Target, the thioredoxin-like fold domain-containing protein from Candidatus Acidulodesulfobacterales: MNSNSEDSGAHRDGNDNIGDAADITKENKKAIKHEVILLVSKWCEECVPADRVWKTLFDERKDFTYRLIDVSEPEGRRISISLYIRSVPSTIIDGKLSYVGIPTKEDANELLS

Starting antibody Fv, numbered sequentially along the heavy chain (HC) and light chain (LC): VH: QVQLVQSGAEVKKPGSSVKVSCKASGGTFSTYIFSWVRQAPGQGLEWMGWIYPIFGLTNYAQKFQGRVIITADESSNTAYMELNSLKSEDTAVYYCAKSDLTRTDRVISLDPLGLDIWGQGTMVTVSS VL: DIVLTQTPLSLPVSLGDQASISCRSSQSLLHSNGYNSLHWYLQKPGQSPKLLIYKASNRASGVPDRFSGSGSGTDFTLKISRVEAEDLGVYFCSQDDIYFPMTFGAGTKLELK

Predicted complex (target, then binder):
């Protein structure tokens, strides 16, 4: 099985074992397979449980990047216009609108399969 | 009950600017989408632009791009429309109007519900 | 810009008549979420416009049930089942979108014969 080196979670920092056991820790890195973006807004109560689902899955899988982006910020606006986003919360996987609303954890896992 | 109250009528010379205010009472100002729509005497409705403060977005009709500035001040619950380089064909009644967010199922829709509340209108006359 | 074409531009009626007003869009107003971004307004003489119908078929608060909207895509219709005196005025269709410019039809004047 492809072994991922030990990983300090989503916030990868400079590894000084890239100094001591650098090659081993690199071999233990998880392969990132997907980019997940959750589009939200400030007054979106429905966005809270959606974020909770994705954060829970992010803590478990480690094979995707996860970002929570507000549609009012410049990047969020660009994504929303580009993909014609009509509601929040919306889940963007690998640059494509993949789910609208609050997924179950099972739904979220399926979207990444 | 949401109300939009606009500033009073104005008489302006060509080449000058006008800034019309639209004060909202009731409701939750930050969630409103404010549009400015004008109507020349005897004519139809012409959309000028909107501001969507919660998303930090503005959009202007191409005809007014470069001459119109639409802003919102959440602290005073007031939206503004400024039209620069006035010409006689800018003589019109200027309306502010708002839409709101909707909740459907477990999402907030980004689609406006149409302009459900309109201000009383502000007559702007441009004459030499 | 999306062009909305209303027909007729003038509609003479007798009180009690059924009235029907058409709005045609230069491109589809049906969005991926299943809604049409087409709205109807009435402007009575000397007054601000008033929203009658939103999203093609939904009556706004306080609007009598003699008003109905229908259509999808590019063709939309407003019907008044029995015209009353307070229904006289100019009817406008509009389309709006958070990402694109709003436009109005030219208006249909509903007036007594």
């Amino acid at each position: 099985m492809n072994s991922n080196s030990e990983d300090s979670g989503a916030h990868r920092d400079g590894n000084d074992n890239i100094g001591d056991a650098a090659d081993i820790t690199k071999e233990n890195k998880k392969a990132i397979k997907h980019e997940v973006i959750l589009l939200v807004s400030k007054w979106c109560e429905e966005c809270v449980p959606a974020d909770r689902v994705w954060k829970t899955l992010f803590d478990e899988r480690k094979d995707f990047t996860y970002r929570l982006i507000d549609v009012s910020e410049p990047e969020g606006r660009r994504i929303s216009i580009s993909l014609y986003i009509r509601s929040v919360p919306s889940t963007i996987i690998d640059g494509k609108l993949s789910y609208v609303g609050i997924p179950t954890k099972e739904d979220a896992n399926e979207l990444l399969s | 009950q949401v109300q939009l109250v606009q500033s009073g009528a104005e008489v302006k010379k060509p080449g000058s600017s006008v800034k019309v205010s639209c004060k909202a009472s009731g409701g939750t100002f930050s969630t409103y989408i404010f549009s400015w729509v004008r109507q020349a005497p005897g004519q139809g409705l012409e959309w000028m632009g909107w501001i969507y403060p919660i998303f930090g977005l503005t959009n202007y009709a191409q005809k007014f791009q470069g001459r119109v500035i639409i802003t919102a001040d959440e602290s005073s619950n007031t939206a503004y429309m400024e039209l620069n380089s006035l010409k006689s064909e800018d003589t019109a009644v200027y309306y502010c109007a708002k839409s709101d967010l909707t909740r459907t199922d477990r999402v907030i829709s980004l689609d406006p519900l149409g302009l459900d509340i309109w201000g009383q209108g502000t007559m702007v006359t441009v004459s030499s | 810009d999306i062009v909305l074409t209303q027909t007729p531009l003038s509609l003479p009626v007798s009180l009690g008549d059924q009235a029907s007003i058409s709005c045609r869009s230069s491109q589809s107003l049906l969005h991926s979420n299943g809604y049409n971004s087409l709205h109807w307004y009435l402007q009575k003489p000397g007054q601000s416009p008033k929203l009658l119908i939103y999203k093609a078929s939904n009556r706004a608060s306080g609007v009598p049930d003699r008003f109905s909207g229908s259509g999808s895509g590019t063709d939309f219709t407003l019907k008044i089942s029995r015209v009353e005196a307070e229904d006289l005025g100019v009817y406008f269709c509009s389309q709006d979108d958070i990402y694109f410019p709003m436009t109005f039809g030219a208006g249909t004047k509903l007036e007594l014969k």

All structures and effects on binding described here were computed predictions, presumably reasonable estimates, and none was measured.

## Step 1: CDR-H3 and CDR-L3

The HC R106->K + HC V107->A + LC F100->L form was predicted to grip the target about as tightly as the starting design. HC R106 had rested against target I102 and HC V107 against target S87 and V88, whereas their replacements only grazed the surface. LC L100 did not keep the ring's contact with target Y84, and HC F55 left target S72. This packing appeared largely dispensable, but the starting sequence remained the working design.

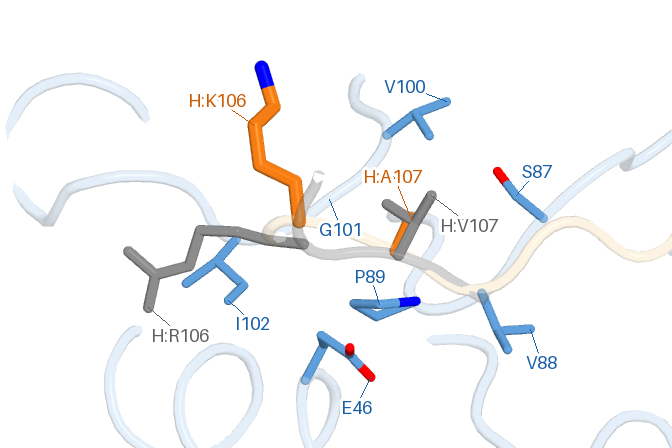
HC V107->A + HC R106->K near target S87, V88 and I102, with old side chains gray, new ones orange and target residues blue. Dashes in these pictures mark polar contacts in a single prediction; the discussion ignores those that don't recur across predictions.

## Step 2: CDR-H3 and CDR-L3

Predicted binding went down with HC R106->H + HC I108->V + LC D97->S, and the changes were dropped. The original residues had contacted target I102, C44 and R86, respectively. The variant could not be placed reliably, so its contacts were unknown. Serine lacks the charge for a salt bridge to target R86, and valine offers target C44 less surface, but neither explanation was isolated.

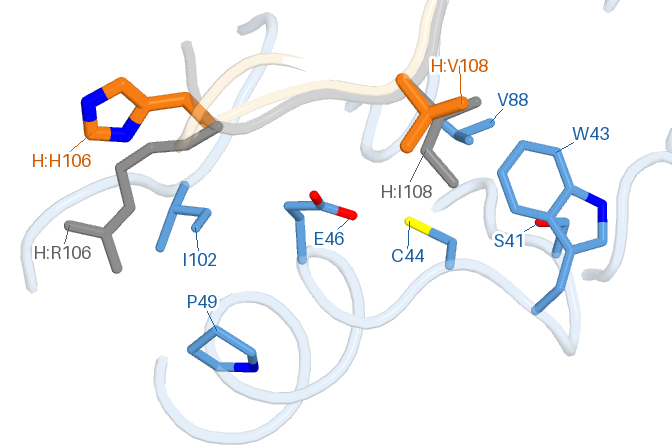
HC I108->V + HC R106->H with target C44, V88 and I102.

## Step 3: CDR-L1

LC H31->N gave what was predicted to be a far better binder, which became the working design. Histidine had both packed against and hydrogen-bonded to target R86. Asparagine kept only the packing, and HC F55 lost its contact with target S72. The contacts did not explain the large gain, although a smaller polar residue may have fitted more easily beside the arginine.

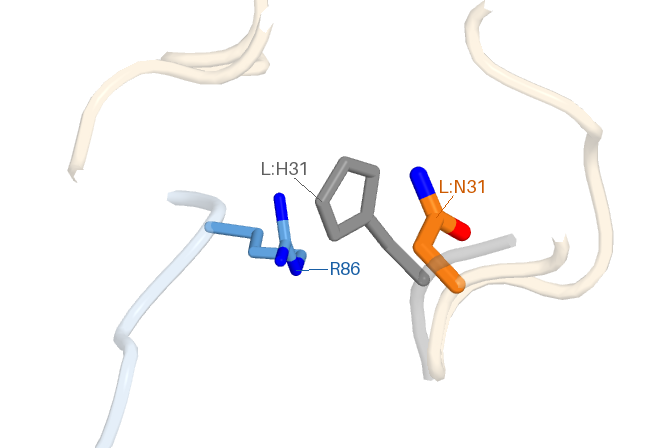
LC H31->N beside target R86.

## Step 4: CDR-H3

With HC I108->M, the modelled association with the target improved, and the change was kept. Methionine preserved the contact with target C44 and the backbone hydrogen bond to target V88. It also packed against target V88, a contact that HC V107 gave up, while LC N33 gained a hydrogen bond to target S87. A flexible, unbranched side chain plausibly followed this nonpolar patch better than isoleucine did.

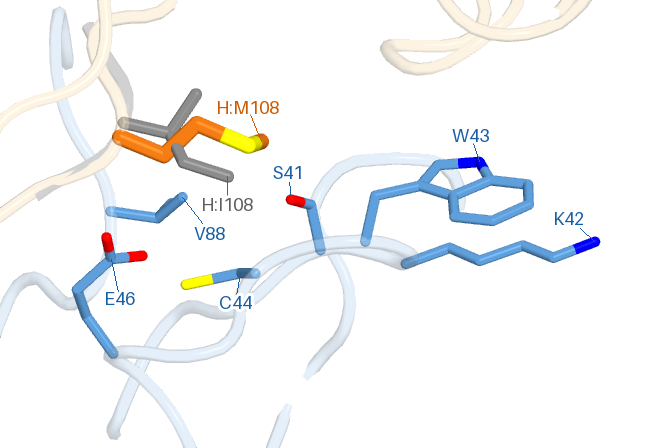
HC I108->M with target W43, C44 and V88.

## Step 5: CDR-H2 and CDR-H3

The HC G56->D + HC V107->G + HC M108->F form was predicted to grip far less tightly than the working design and was discarded. HC D56 found no lasting partner, and HC G107 lost the valine's packing against target S87 and V100. HC F108 kept the methionine's contacts and reached target W43, but HC T31 and HC R103 lost their hold on that residue. The hydrogen bond from LC N33 to the target R86 backbone also disappeared, although LC D97 gained one to target Y84. The ring may have crowded its neighbours, or glycine may have loosened the loop.

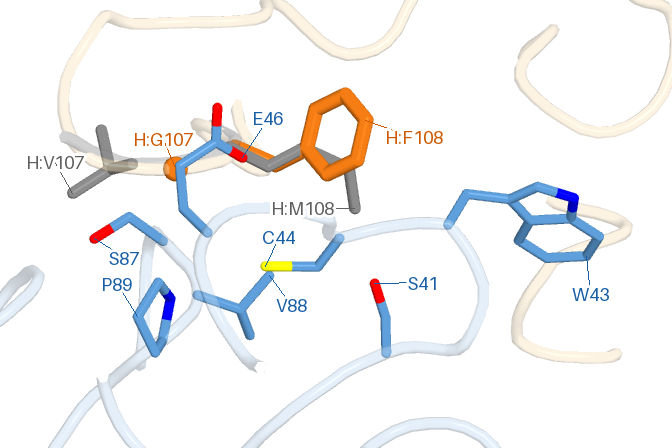
HC M108->F + HC V107->G with target W43, C44, S87 and V88.

## Step 6: CDR-H3 and CDR-L3

Computed binding fell sharply with HC R103->Y + HC M108->F + LC D97->N, so the working design stood. No dependable pose emerged. HC R103 had formed a salt bridge with target E46 and a hydrogen bond to the target W43 backbone, while LC D97 had paired with target R86. Removing both charges was a likely cost, but it could not be separated from that of the phenylalanine.

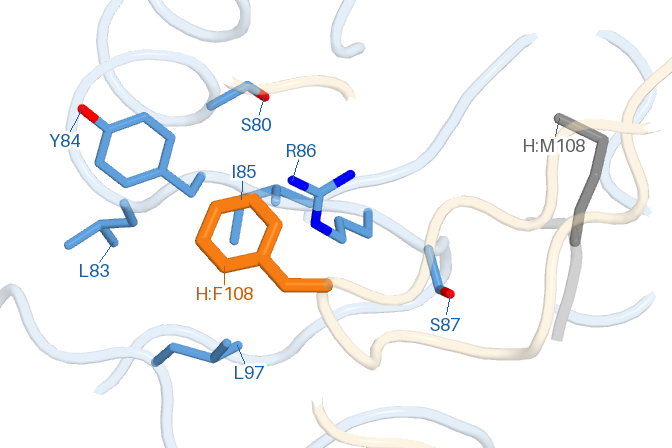
HC M108->F laid onto the earlier design's pose, with target Y84, I85, R86 and S87 drawn.

## Step 7: CDR-H3

HC M108->F alone was predicted to make a far worse binder and was rejected. Like methionine, phenylalanine lay against target C44 and V88 and kept the backbone hydrogen bond to the latter, so the contacts did not account for the loss. The rigid ring may have suited this space poorly. Such a penalty could also have contributed to steps 5 and 6.

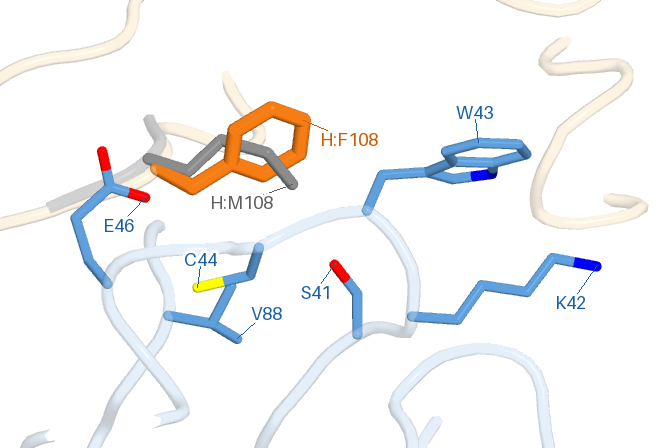
HC M108->F with target W43, C44 and V88.

## Step 8: CDR-H1

With HC T28->L, the predicted association held about level, and the change was not adopted. Threonine had only brushed target W43, whereas leucine settled against it. Although leucine is a natural partner for an indole ring, the added contact brought no evident benefit.

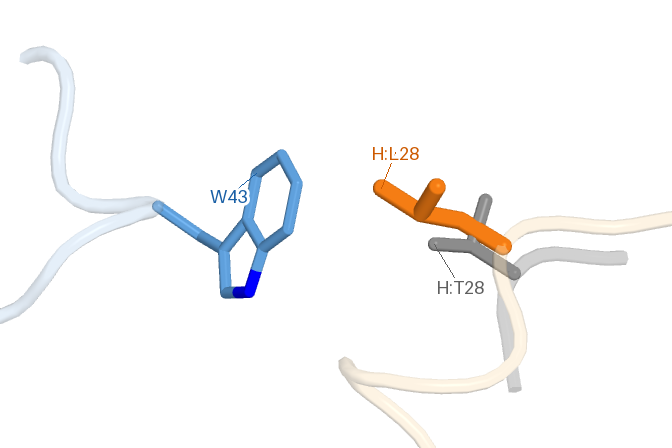
HC T28->L beside target W43.

## Step 9: CDR-H2 and CDR-L1

The HC I54->N + LC S32->R + LC N33->L form was expected to grip much less tightly and was set aside. HC N54 still met target W43, now with a polar amide, and LC R32 reached target L97. LC L33 could not reproduce the asparagine's hydrogen bonds to target S87 and the target R86 backbone, and HC T31 lost target W43. The missing hydrogen bonds and a poorer match to the tryptophan were both plausible causes.

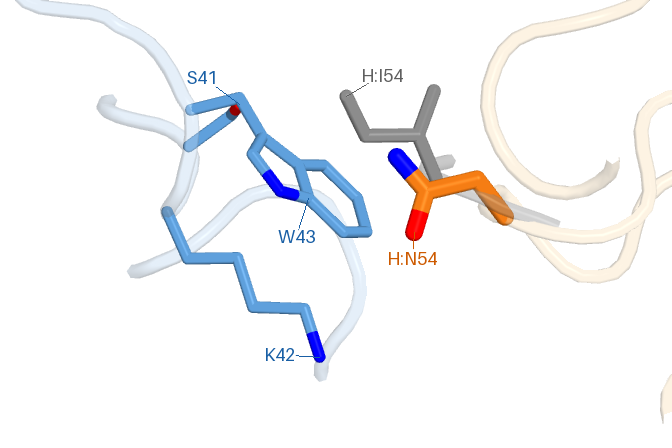
HC I54->N with target S41, K42 and W43.

## Step 10: The HC loops

Predicted binding went up with HC T28->W + HC P53->L + HC V107->A, and all three entered the working design. Neither HC W28 nor HC L53 touched the target consistently, and HC A107 traded packing against target S87 and V100 for glancing contacts. HC I54 also left target W43, and LC N33 lost its hydrogen bond to target S87. These contacts did not explain the gain. An effect on loop shape was possible, but no single change could be credited.

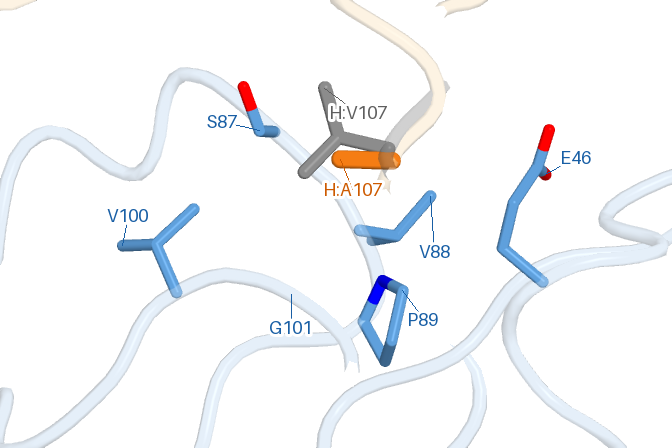
HC V107->A with target S87, V88, P89 and V100.

## Step 11: CDR-H2, CDR-H3 and CDR-L3

HC L57->A + HC L110->F + LC Y99->R yielded a far worse predicted binder and was not retained. HC A57, like the leucine, only skimmed target R77, and HC F110 kept the earlier contacts while adding target V71. LC Y99 had covered target S80, I81, Y84 and I85 and hydrogen-bonded to the backbone there. Arginine kept only target Y84 and brought a positive charge close to target R86. HC S109 gained a hydrogen bond to the target R86 backbone, but HC D111 and LC F100 lost packing. Charge repulsion and the missing tyrosine contacts probably contributed.

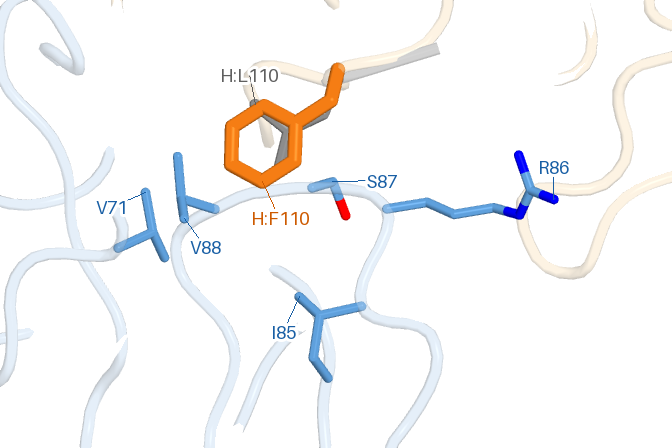
HC L110->F with target V71, R86, S87 and V88.

## Step 12: CDR-H3

With HC M108->F, now made in the working design from step 10, the computed association deteriorated, and methionine stayed. The contacts with target C44 and V88 were again preserved, and LC N33 even regained its hydrogen bond to target S87. A penalty in two backgrounds suggested that side-chain shape mattered here beyond which residues were touched.

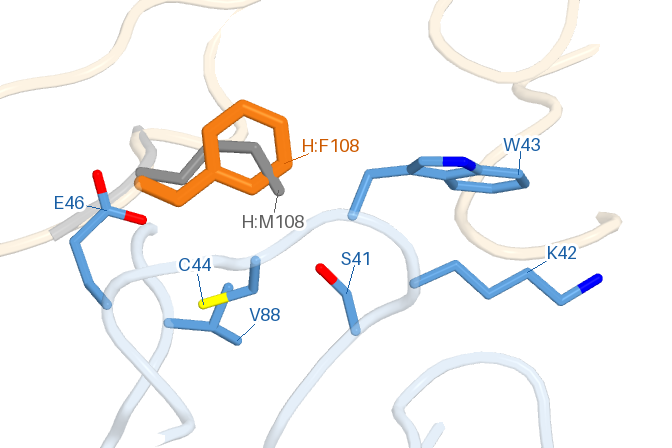
HC M108->F with target W43, C44, E46 and V88.

## Step 13: CDR-L3

The LC D97->E form was predicted to grip less tightly and was not kept. Both acids formed a salt bridge with target R86, so no lost contact explained the decline. The longer glutamate may have needed a less favorable conformation to reach the same partner.

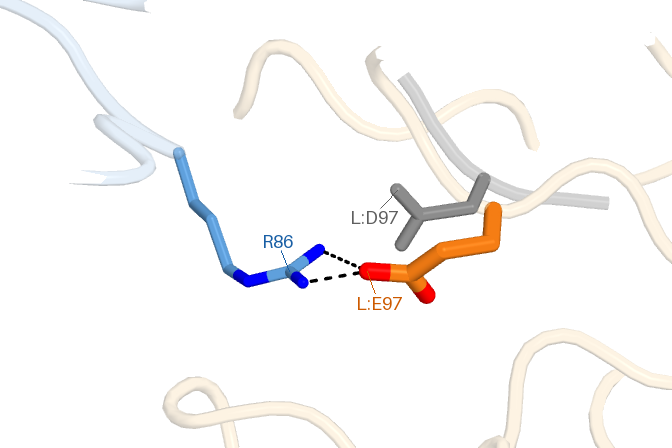
LC D97->E beside target R86.

## Step 14: CDR-H2, CDR-H3 and CDR-L3

Modelled binding dropped steeply with HC L57->V + HC L110->P + LC I98->V, and the set was discarded. HC L57 had been marginal to the interface, LC I98 had contacted target R86, and HC L110 had lain along target R86, S87 and V88, with a backbone hydrogen bond to the arginine. Proline lacks an amide hydrogen and constrains the main chain, so it may have disrupted this pairing, but no reliable pose was available to check.

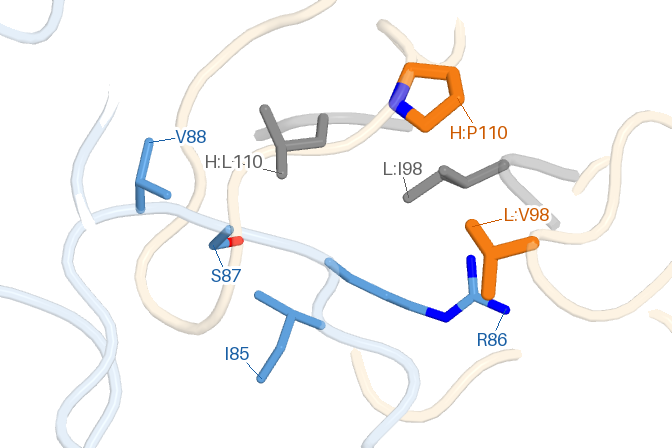
HC L110->P + LC I98->V laid onto the earlier design's pose, with target I85, R86, S87 and V88.

## Step 15: CDR-L3

LC Y99->F was predicted to give a worse binder, and tyrosine was retained. Phenylalanine still covered target S80, I81, Y84 and I85 and also touched target R86, which LC I98 no longer did. The hydrogen bonds to the backbone of target S80 and I85 were gone. The hydroxyl thus appeared to matter, and new contacts from HC F55 to target S72 and LC N33 to target S87 did not compensate.

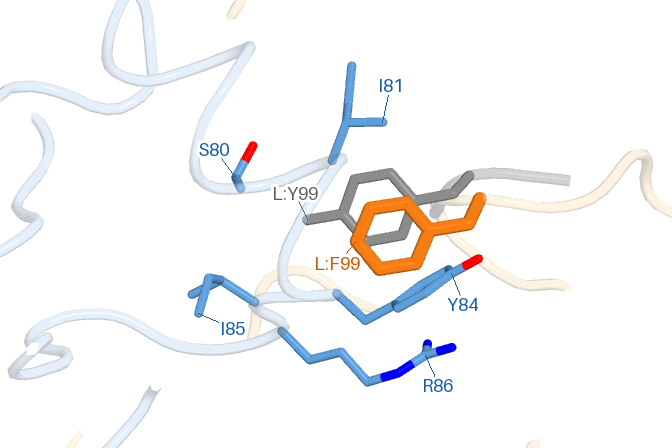
LC Y99->F with target S80, I81, Y84, I85 and R86.

## Step 16: CDR-H2 and CDR-L1

With HC F55->G + HC L57->V + LC N31->Y, the predicted association deteriorated greatly, and the changes were rejected. HC G55 lost the packing against target V71 and the backbone hydrogen bond to target R77, and the binder shifted. HC V57 and HC I54 now met target W43, LC Y31 reached target Y84 as well as R86, and new backbone hydrogen bonds formed to target I102 and Y84. Meanwhile, LC Y99 released target S80 and LC I98 released target R86. Removing one ring and adding another elsewhere may have pushed the binder into a poorer fit.

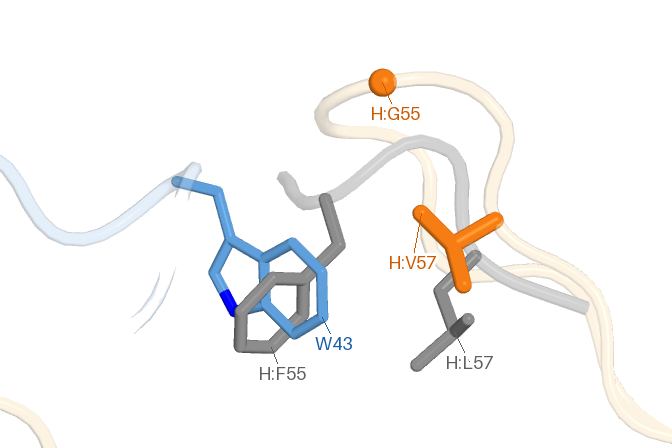
HC F55->G + HC L57->V with target W43, the old binder laid onto the new pose.

## Final design and target preferences

The best design came from step 10 and was predicted to bind far better than the start, with a confidently modelled interface. It carried HC T28->W + HC P53->L + HC V107->A + HC I108->M + LC H31->N.

Final sequence: VH: QVQLVQSGAEVKKPGSSVKVSCKASGGWFSTYIFSWVRQAPGQGLEWMGWIYLIFGLTNYAQKFQGRVIITADESSNTAYMELNSLKSEDTAVYYCAKSDLTRTDRAMSLDPLGLDIWGQGTMVTVSS VL: DIVLTQTPLSLPVSLGDQASISCRSSQSLLNSNGYNSLHWYLQKPGQSPKLLIYKASNRASGVPDRFSGSGSGTDFTLKISRVEAEDLGVYFCSQDDIYFPMTFGAGTKLELK

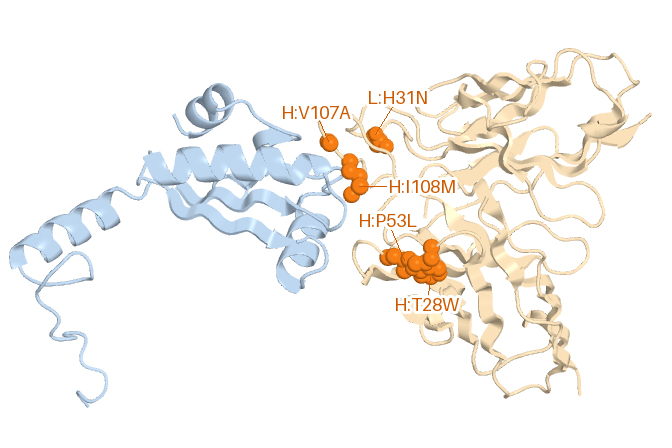
The whole final complex, with the target pale blue, the binder pale orange and side chains that differ from the start as orange spheres.

The predictions favored a binder that surrounded target R86. LC D97 and HC D111 supplied negative charge, with aspartate preferred to glutamate at LC 97. Asparagine was strongly preferred to histidine at LC 31, while LC N33 and HC L110 hydrogen-bonded to the arginine's backbone. The neighbouring surface, from target S80 to I85, favored both the ring and the hydroxyl of LC Y99.

At target C44 and V88, flexible methionine at HC 108 was preferred to isoleucine or phenylalanine. Positively charged HC R103 at target E46 and aromatic HC F55 at target V71 also carried the modelled interface, though neither was tested alone. HC 28 and HC 107 tolerated substitution.

The clearest things to avoid were phenylalanine at HC 108, a longer acid at LC 97 and loss of the LC Y99 hydroxyl. On the weaker evidence of combined changes, the predictions also disfavored neutralizing the salt bridges, replacing LC Y99 with a positive charge near target R86, removing the LC N33 amide and placing proline at HC 110.